Substitutions in a minibinder against a DUF2508 domain-containing protein

The target is a DUF2508 domain-containing protein.

Target sequence: MLGFLFNERECRELDYVLRKELDEMLFDLNDKRIDADIKTAIESRYKVIFRMYARLASPKEISKYARNRMYH

Starting binder sequence: QLLSEDEEELILEQLREFIRAVVEDLKDEGEPDAEKIRKIVFTYIDLQFDPEESPRNALLNEYFKEKASEAIEEILAEQ

The two are predicted to dock like this:
């Protein structure tokens, strides 16, 4: 287990990077051209990135990514 | 094996905050219904505690879904 300390600006950058990853994975999950095995791997990654994001995001932002996952 | 009392209380508090946020989001779209709230909250629990990852996660998933159902009713009654 590794722990890191981030300042406020670094936390804003992490928020951006993690949101961007979640948005891209949601887009890919909606892409009918992507192979089923690849979608399964993306679904697994989404859970990991979601858990990381949930540790630093507001409940409103977390709700967005739980809700958007539900419809895909 | 499972959670300490302190860990459980923290997760329950975060769960209630999350449920309130879901209710607030859905108010912007009209009157929120309990079934739609439940689906979103259960998806959150599935993402946090995926039952396919371990037997421990399966137990926690079931436990927190029961607690979430109770909390959803309580929070909606406050509205």
């Amino acid at each position: 287990m590794l722990g890191f300390l981030f300042n406020e600006r670094e936390c804003r950058e992490l928020d951006y990077v993690l949101r961007k990853e979640l948005d891209e994975m949601l887009f890919d999950l909606n892409d009918k051209r992507i192979d089923a095995d690849i979608k399964t791997a993306i679904e697994s990654r989404y859970k990991v990135i979601f858990r990381m994001y949930a540790r630093l995001a507001s409940p409103k932002e977390i709700s967005k990514y739980a809700r958007n996952r539900m419809y895909h | 094996q499972l959670l300490s009392e302190d860990e459980e209380e923290l997760i329950l508090e975060q769960l209630r905050e999350f449920i309130r946020a879901v209710v607030e989001d859905l108010k912007d779209e009209g009157e929120p219904d309990a079934e739609k709230i439940r689906k979103i909250v259960f998806t959150y629990i599935d993402l946090q505690f995926d039952p396919e990852e371990s037997p421990r996660n399966a137990l926690l998933n079931e436990y927190f879904k029961e607690k979430a159902s109770e909390a959803i009713e309580e929070i909606l009654a406050e509205q």

All structures and outcomes described here are computed by a structure prediction model rather than measured, and may not reflect real binding.

For the binder substitution D50->Y, the computed result is much weaker binding than in the starting design, which serves as the parent. D50 lies in a loop, where it rests against target K47 and forms a salt bridge with it. Tyrosine is bulky and uncharged, and makes no stable contact. Binder D25 also loses its salt bridge to target K60, binder L47 its backbone hydrogen bond to target R51, and binder Q48 its contact with target F50. The charge pair may therefore help seat the wider interface. D50 is retained.

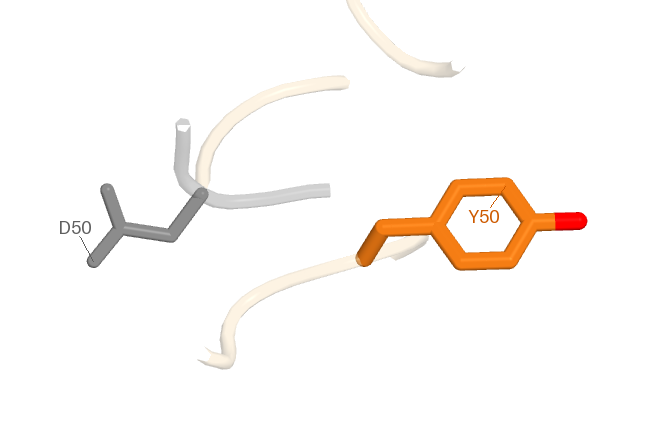
D50->Y, with the parent laid onto the mutant's pose, the old side chain gray and the new one orange; target residues, blue in close-ups, are here too distant to be drawn. Here and below, any dashes link polar atoms that lie close in one sampled model; the discussion ignores those that don't recur across predictions.

The K39->I mutant is predicted to bind the target less well than the parent. Both side chains lie against target M70 from helix 2, but in the mutant binder L47 no longer contacts target R69. A hydrophobic residue might seem a natural partner for methionine, yet lysine already offers a flexible hydrocarbon stem, which may fit better than branched isoleucine. The substitution is dropped.

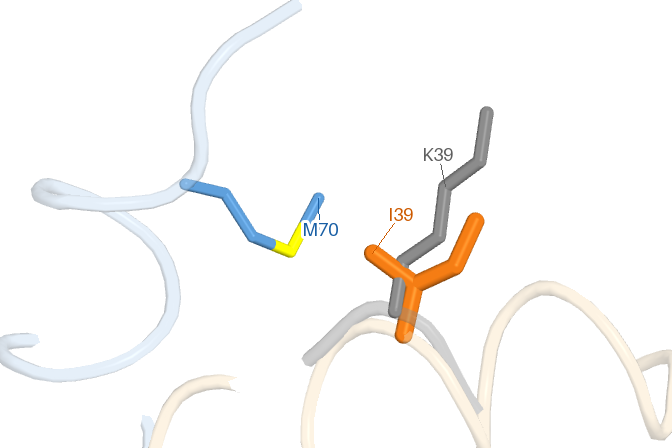
K39->I beside target M70.

With Q48->M, the modelled interface is likely better than that of the parent. Glutamine at this helix 2 position contacts only target F50, whereas methionine reaches F50, R51 and A54. Replacing a polar amide with a flexible, nonpolar side chain plausibly suits a patch made of an aromatic ring, an arginine stem and a methyl group. This mutant becomes the parent.

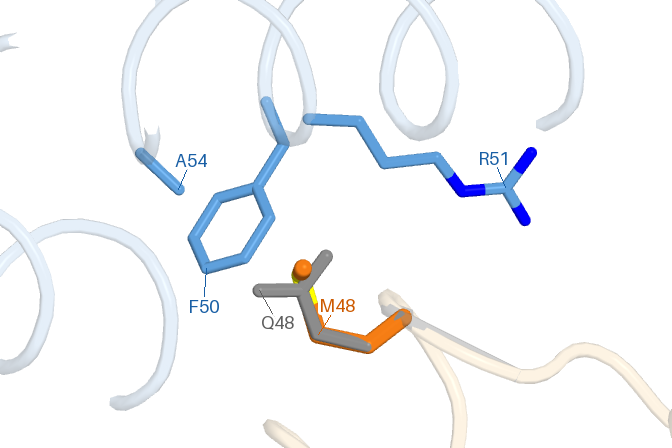
Q48->M with target F50, R51 and A54.

Predicted affinity for E17->A shows no real departure from the parent. The helix 1 glutamate only grazes target P59, and alanine does the same. Neither the charge nor the length of the side chain appears to matter to this marginal contact, and E17 stays.

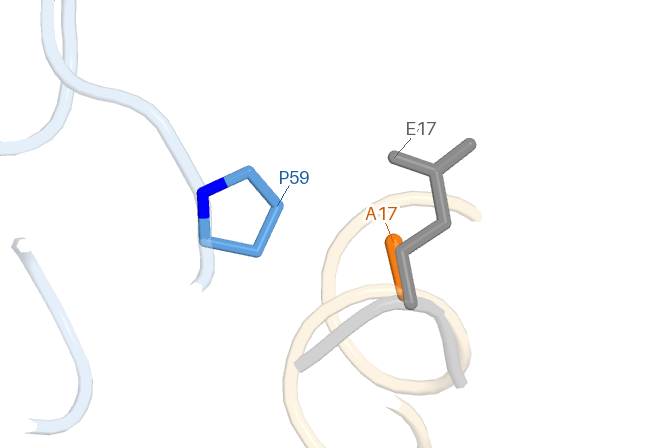
E17->A near target P59.

Much weaker binding is computed for D50->F. Phenylalanine finds no lasting partner on the target, and both the packing and the salt bridge with target K47 disappear. The binder also loses the salt bridge from D25 to target K60 and two links to target R51, the L47 backbone hydrogen bond and the E53 salt bridge. New contacts from binder T43 to target R69 and from binder P51 to target R51 do not compensate. As with tyrosine, a ring seems unable to stand in for the loop's carboxylate, so the parent is unchanged.

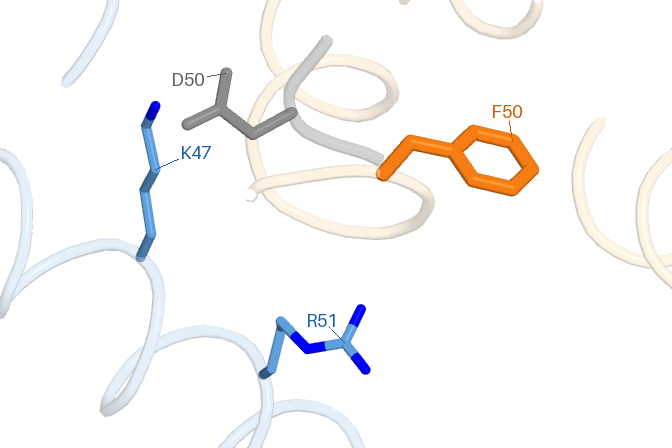
D50->F with target K47 and R51.

The D50->N mutant is expected to bind far less well than the parent. Asparagine is nearly the same size as aspartate and still lies against target K47, but its neutral amide cannot form the salt bridge. Binder L47 also loses contact with target A66. Bulk alone thus cannot account for the results at position 50, and the loss of negative charge, common to all three substitutions, is the likeliest cause. The aspartate is kept.

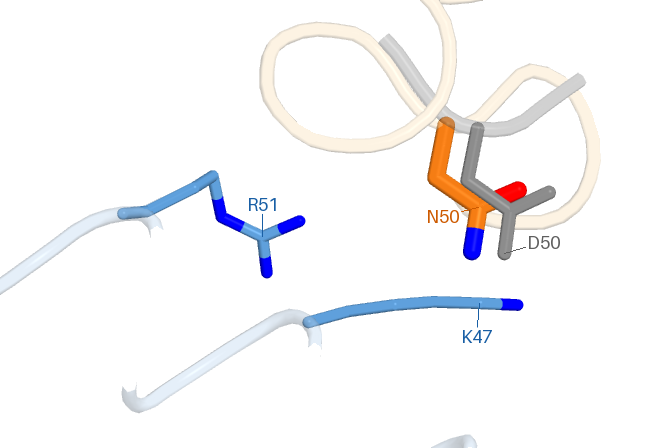
D50->N with target K47 and R51.

The interface modelled for L47->Y is likely worse than the parent's. From helix 2, leucine contacts target Y46, K47, F50, A66 and R69 and makes a backbone hydrogen bond to target R51. Tyrosine preserves all of these except the A66 contact. Elsewhere, binder K36 gains contact with target M70, while binder D25 loses its salt bridge to target K60 and binder D50 its packing against target K47. The larger ring may fit this site less neatly and shift the binder. L47 remains.

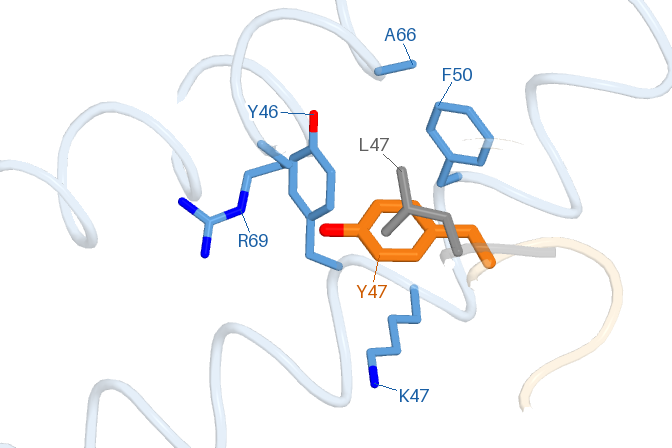
L47->Y among target Y46, K47, F50, A66 and R69.

For L26->V, predicted affinity stays about level with the parent. Leucine in helix 1 just brushes target R67, and the shorter valine has no consistent contact with the target. That peripheral touch evidently contributes little, and the substitution is not carried forward.

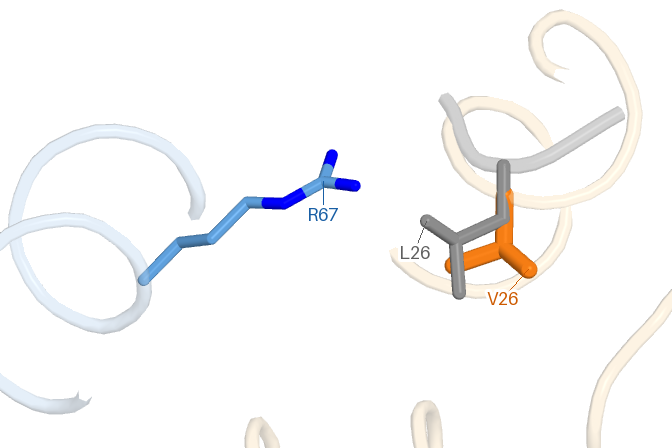
L26->V near target R67.

The computation for L47->E gives much weaker binding. The mutant cannot be placed reliably on the target, so its contacts cannot be read. The parent's leucine sits among the rings of target Y46 and F50 and the methyl group of target A66, where burying a carboxylate would probably be costly despite the basic residues nearby. Together with the tyrosine result, this suggests a site suited to a medium-sized nonpolar side chain. The parent keeps its leucine.

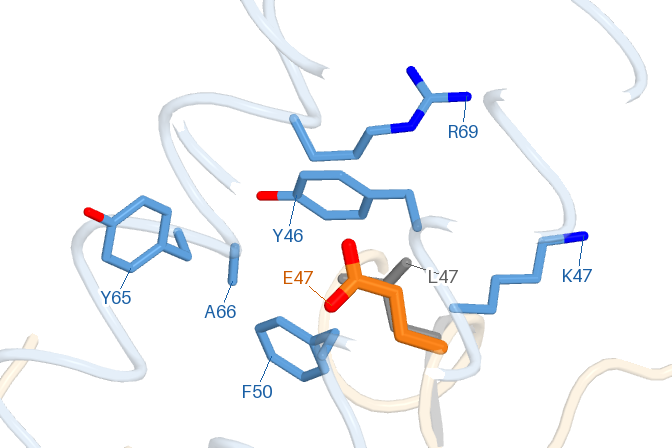
L47->E, with the mutant laid onto the parent's pose, among target Y46, K47, F50, Y65, A66 and R69.

The Y44->L mutant is predicted to bind the target far more weakly than the parent. Tyrosine in helix 2 spans target F50 and I62, whereas leucine reaches only F50. An added salt bridge from binder E53 to target K47 does not make up the difference. Hydrophobic character alone seems insufficient here, and the reach and flat face of the ring may be what matters. Y44 is retained.

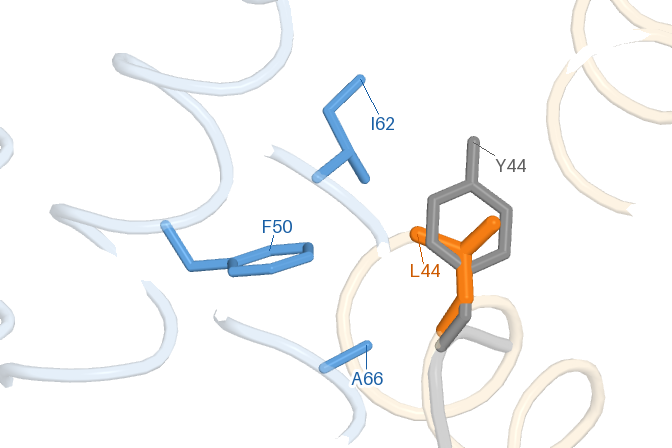
Y44->L with target F50, I62 and A66.

For F18->V, the modelled interface is likely better than that of the parent. Phenylalanine in helix 1 contacts target I62 and S63, and valine keeps only I62. However, binder Q14 gains a hydrogen bond to the backbone of target A54, and binder E17 now rests against target P59. The smaller side chain may let helix 1 settle more favorably, so that a contact lost at one position is repaid by its neighbors. This mutant, carrying both V18 and M48, becomes the parent.

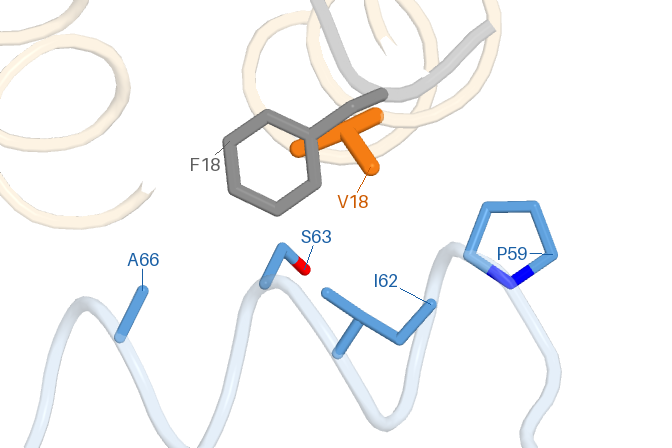
F18->V with target P59, I62, S63 and A66.

Expected affinity for D25->S is about the same as the parent's. The helix 1 aspartate forms a salt bridge with target K60, while serine gives this up and merely skims target R67. Unlike the pair between binder D50 and target K47, this bridge appears dispensable, perhaps because its attraction only just repays the cost of displacing water from the charges. With no predicted gain, D25 stays.

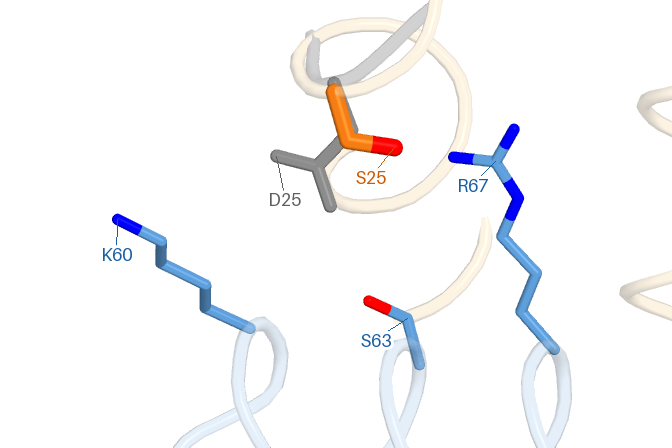
D25->S with target K60, S63 and R67.

Weaker binding is computed for Y44->S. Serine makes only glancing contact with target F50 and A66, in place of the ring's packing against target F50 and I62. Binder Q14, V18 and T43 gain contacts with target I62, P59 and A66, respectively, which may partly offset the loss. The decline is less severe than with leucine, although the two mutants have different parents and cannot be compared directly. Both point to the value of spanning target F50 and I62, and tyrosine is kept.

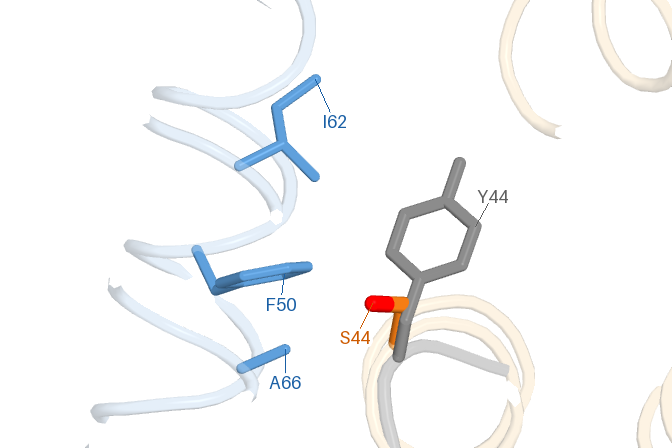
Y44->S with target F50, I62 and A66.

The D6->E mutant is predicted to bind about as well as the parent. This position lies early in helix 1, and neither acid makes a stable contact with the target. Lengthening the side chain while preserving its charge has no evident bearing on the interface, and the parent is unchanged.

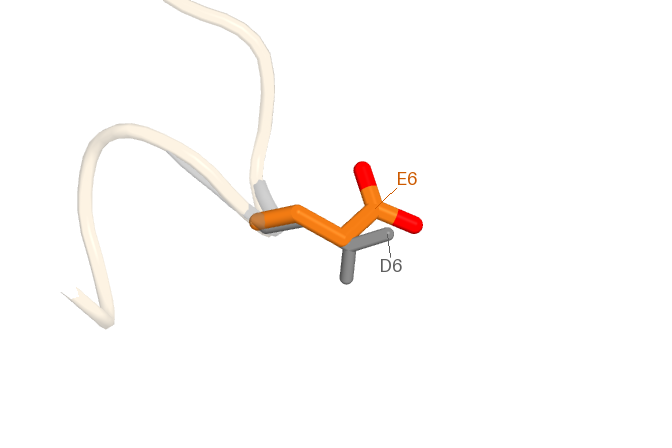
D6->E, with no target residue near enough to be drawn.

The interface modelled for I40->V is likely on a par with the parent's. Valine in helix 2 keeps isoleucine's contacts with target R67 and M70 and adds target A66. Binder V22 now touches target S63, and binder D25 gains a hydrogen bond to that serine and a salt bridge to target R67. Binder K36 also no longer sits close to the like charge of target R67. These changes look favorable, so the contacts do not explain the level result. The substitution is not adopted.

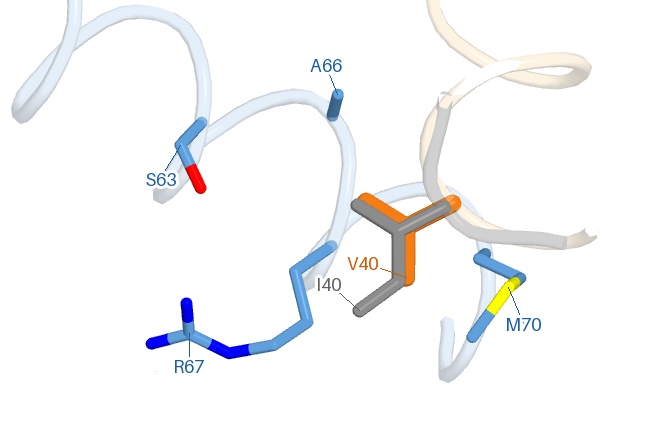
I40->V with target S63, A66, R67 and M70.

Predicted affinity for Q1->H does not depart appreciably from the parent. The residue lies in the loop at the binder's N-terminus, where neither glutamine nor histidine engages the target in a lasting way. Q1 remains.

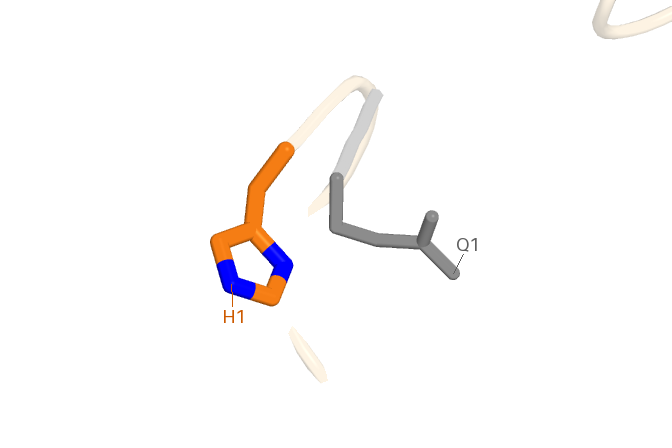
Q1->H, with no target residue near enough to be drawn.

Essentially unaltered binding is computed for E53->D. The loop glutamate forms a salt bridge with target R51, and the shorter aspartate pairs with both target K47 and R51. Either acid seems to suit this basic patch. The extra bridge may add little because target K47 already has a partner in binder D50. E53 is retained.

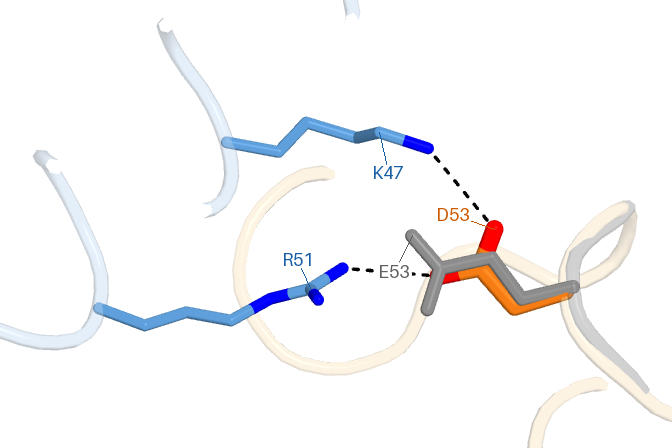
E53->D with target K47 and R51.

The E17->A mutant, now made in the parent carrying V18, is expected to bind about as well as that parent. Glutamate here lies properly against target P59, and alanine preserves the contact. This suggests that the proline needs only the part of the side chain nearest the backbone, with little contribution from the carboxylate. The substitution is again set aside.

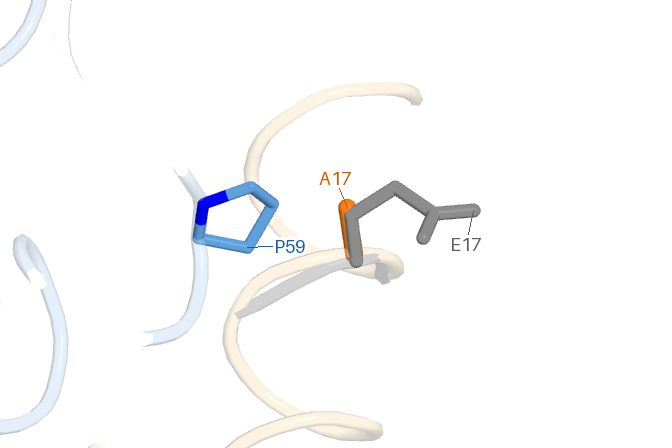
E17->A beside target P59.

With T43->L, the modelled interface is likely far worse than that of the parent. Threonine in helix 2 contacts target M70, and leucine extends to target R69 as well. Binder V22 and D25 gain contacts with target S63, binder I40 reaches target A66, and binder K36 is no longer near target R67. However, binder L47, one helical turn from the substitution, loses its contacts with target A66 and R69. The larger side chain may crowd L47 out of part of its site, at a cost that the new contacts do not cover. T43 is kept.

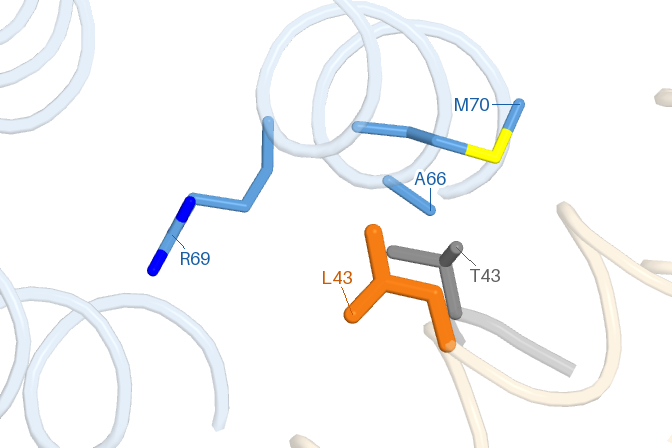
T43->L with target A66, R69 and M70.

The best design overall carries Q48->M and F18->V. It is predicted to bind far better than the starting design, and its interface is modelled with confidence.

Final binder sequence: QLLSEDEEELILEQLREVIRAVVEDLKDEGEPDAEKIRKIVFTYIDLMFDPEESPRNALLNEYFKEKASEAIEEILAEQ

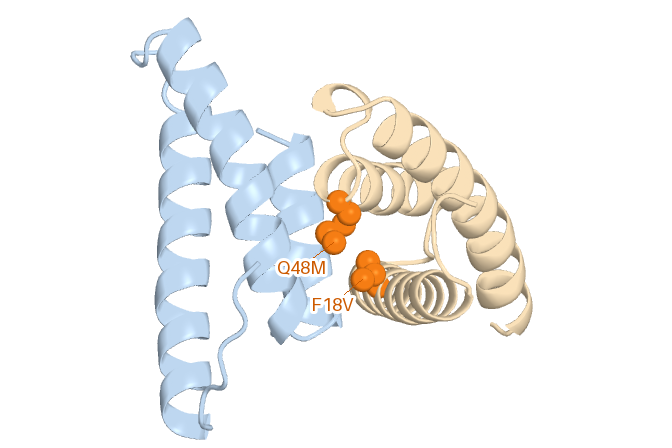
The final complex, with the target in pale blue, the binder in pale orange and the side chains introduced by F18->V and Q48->M as orange spheres.

Against this target, the predictions favor a binder whose helix 2 fits closely over the nonpolar surface around target F50. Binder position 44 does best with tyrosine, whose ring spans target F50 and I62, rather than leucine or serine. Position 47 favors leucine over a larger ring or an acid, and position 48 favors methionine, which extends the packing to target R51 and A54. Beside target M70, the binder's compact T43 and flexible K39 are preferred to the more hydrophobic leucine and isoleucine tried in their respective places. On helix 1, a small nonpolar valine at position 18 is favored over phenylalanine against target I62.

The predictions also favor a negative charge at binder position 50, paired with target K47, where even the close neutral analogue of aspartate is strongly disfavored. Other polar contacts are more forgiving: binder position 53 accepts either acid, and the bridge from binder D25 to target K60 can be lost at little predicted cost. The substitutions tried at binder positions 1, 6, 17, 26 and 40 make little difference. The changes to avoid are neutralizing D50, removing the ring at 44, charging or enlarging 47 and adding bulk at 43, even when new contacts appear elsewhere.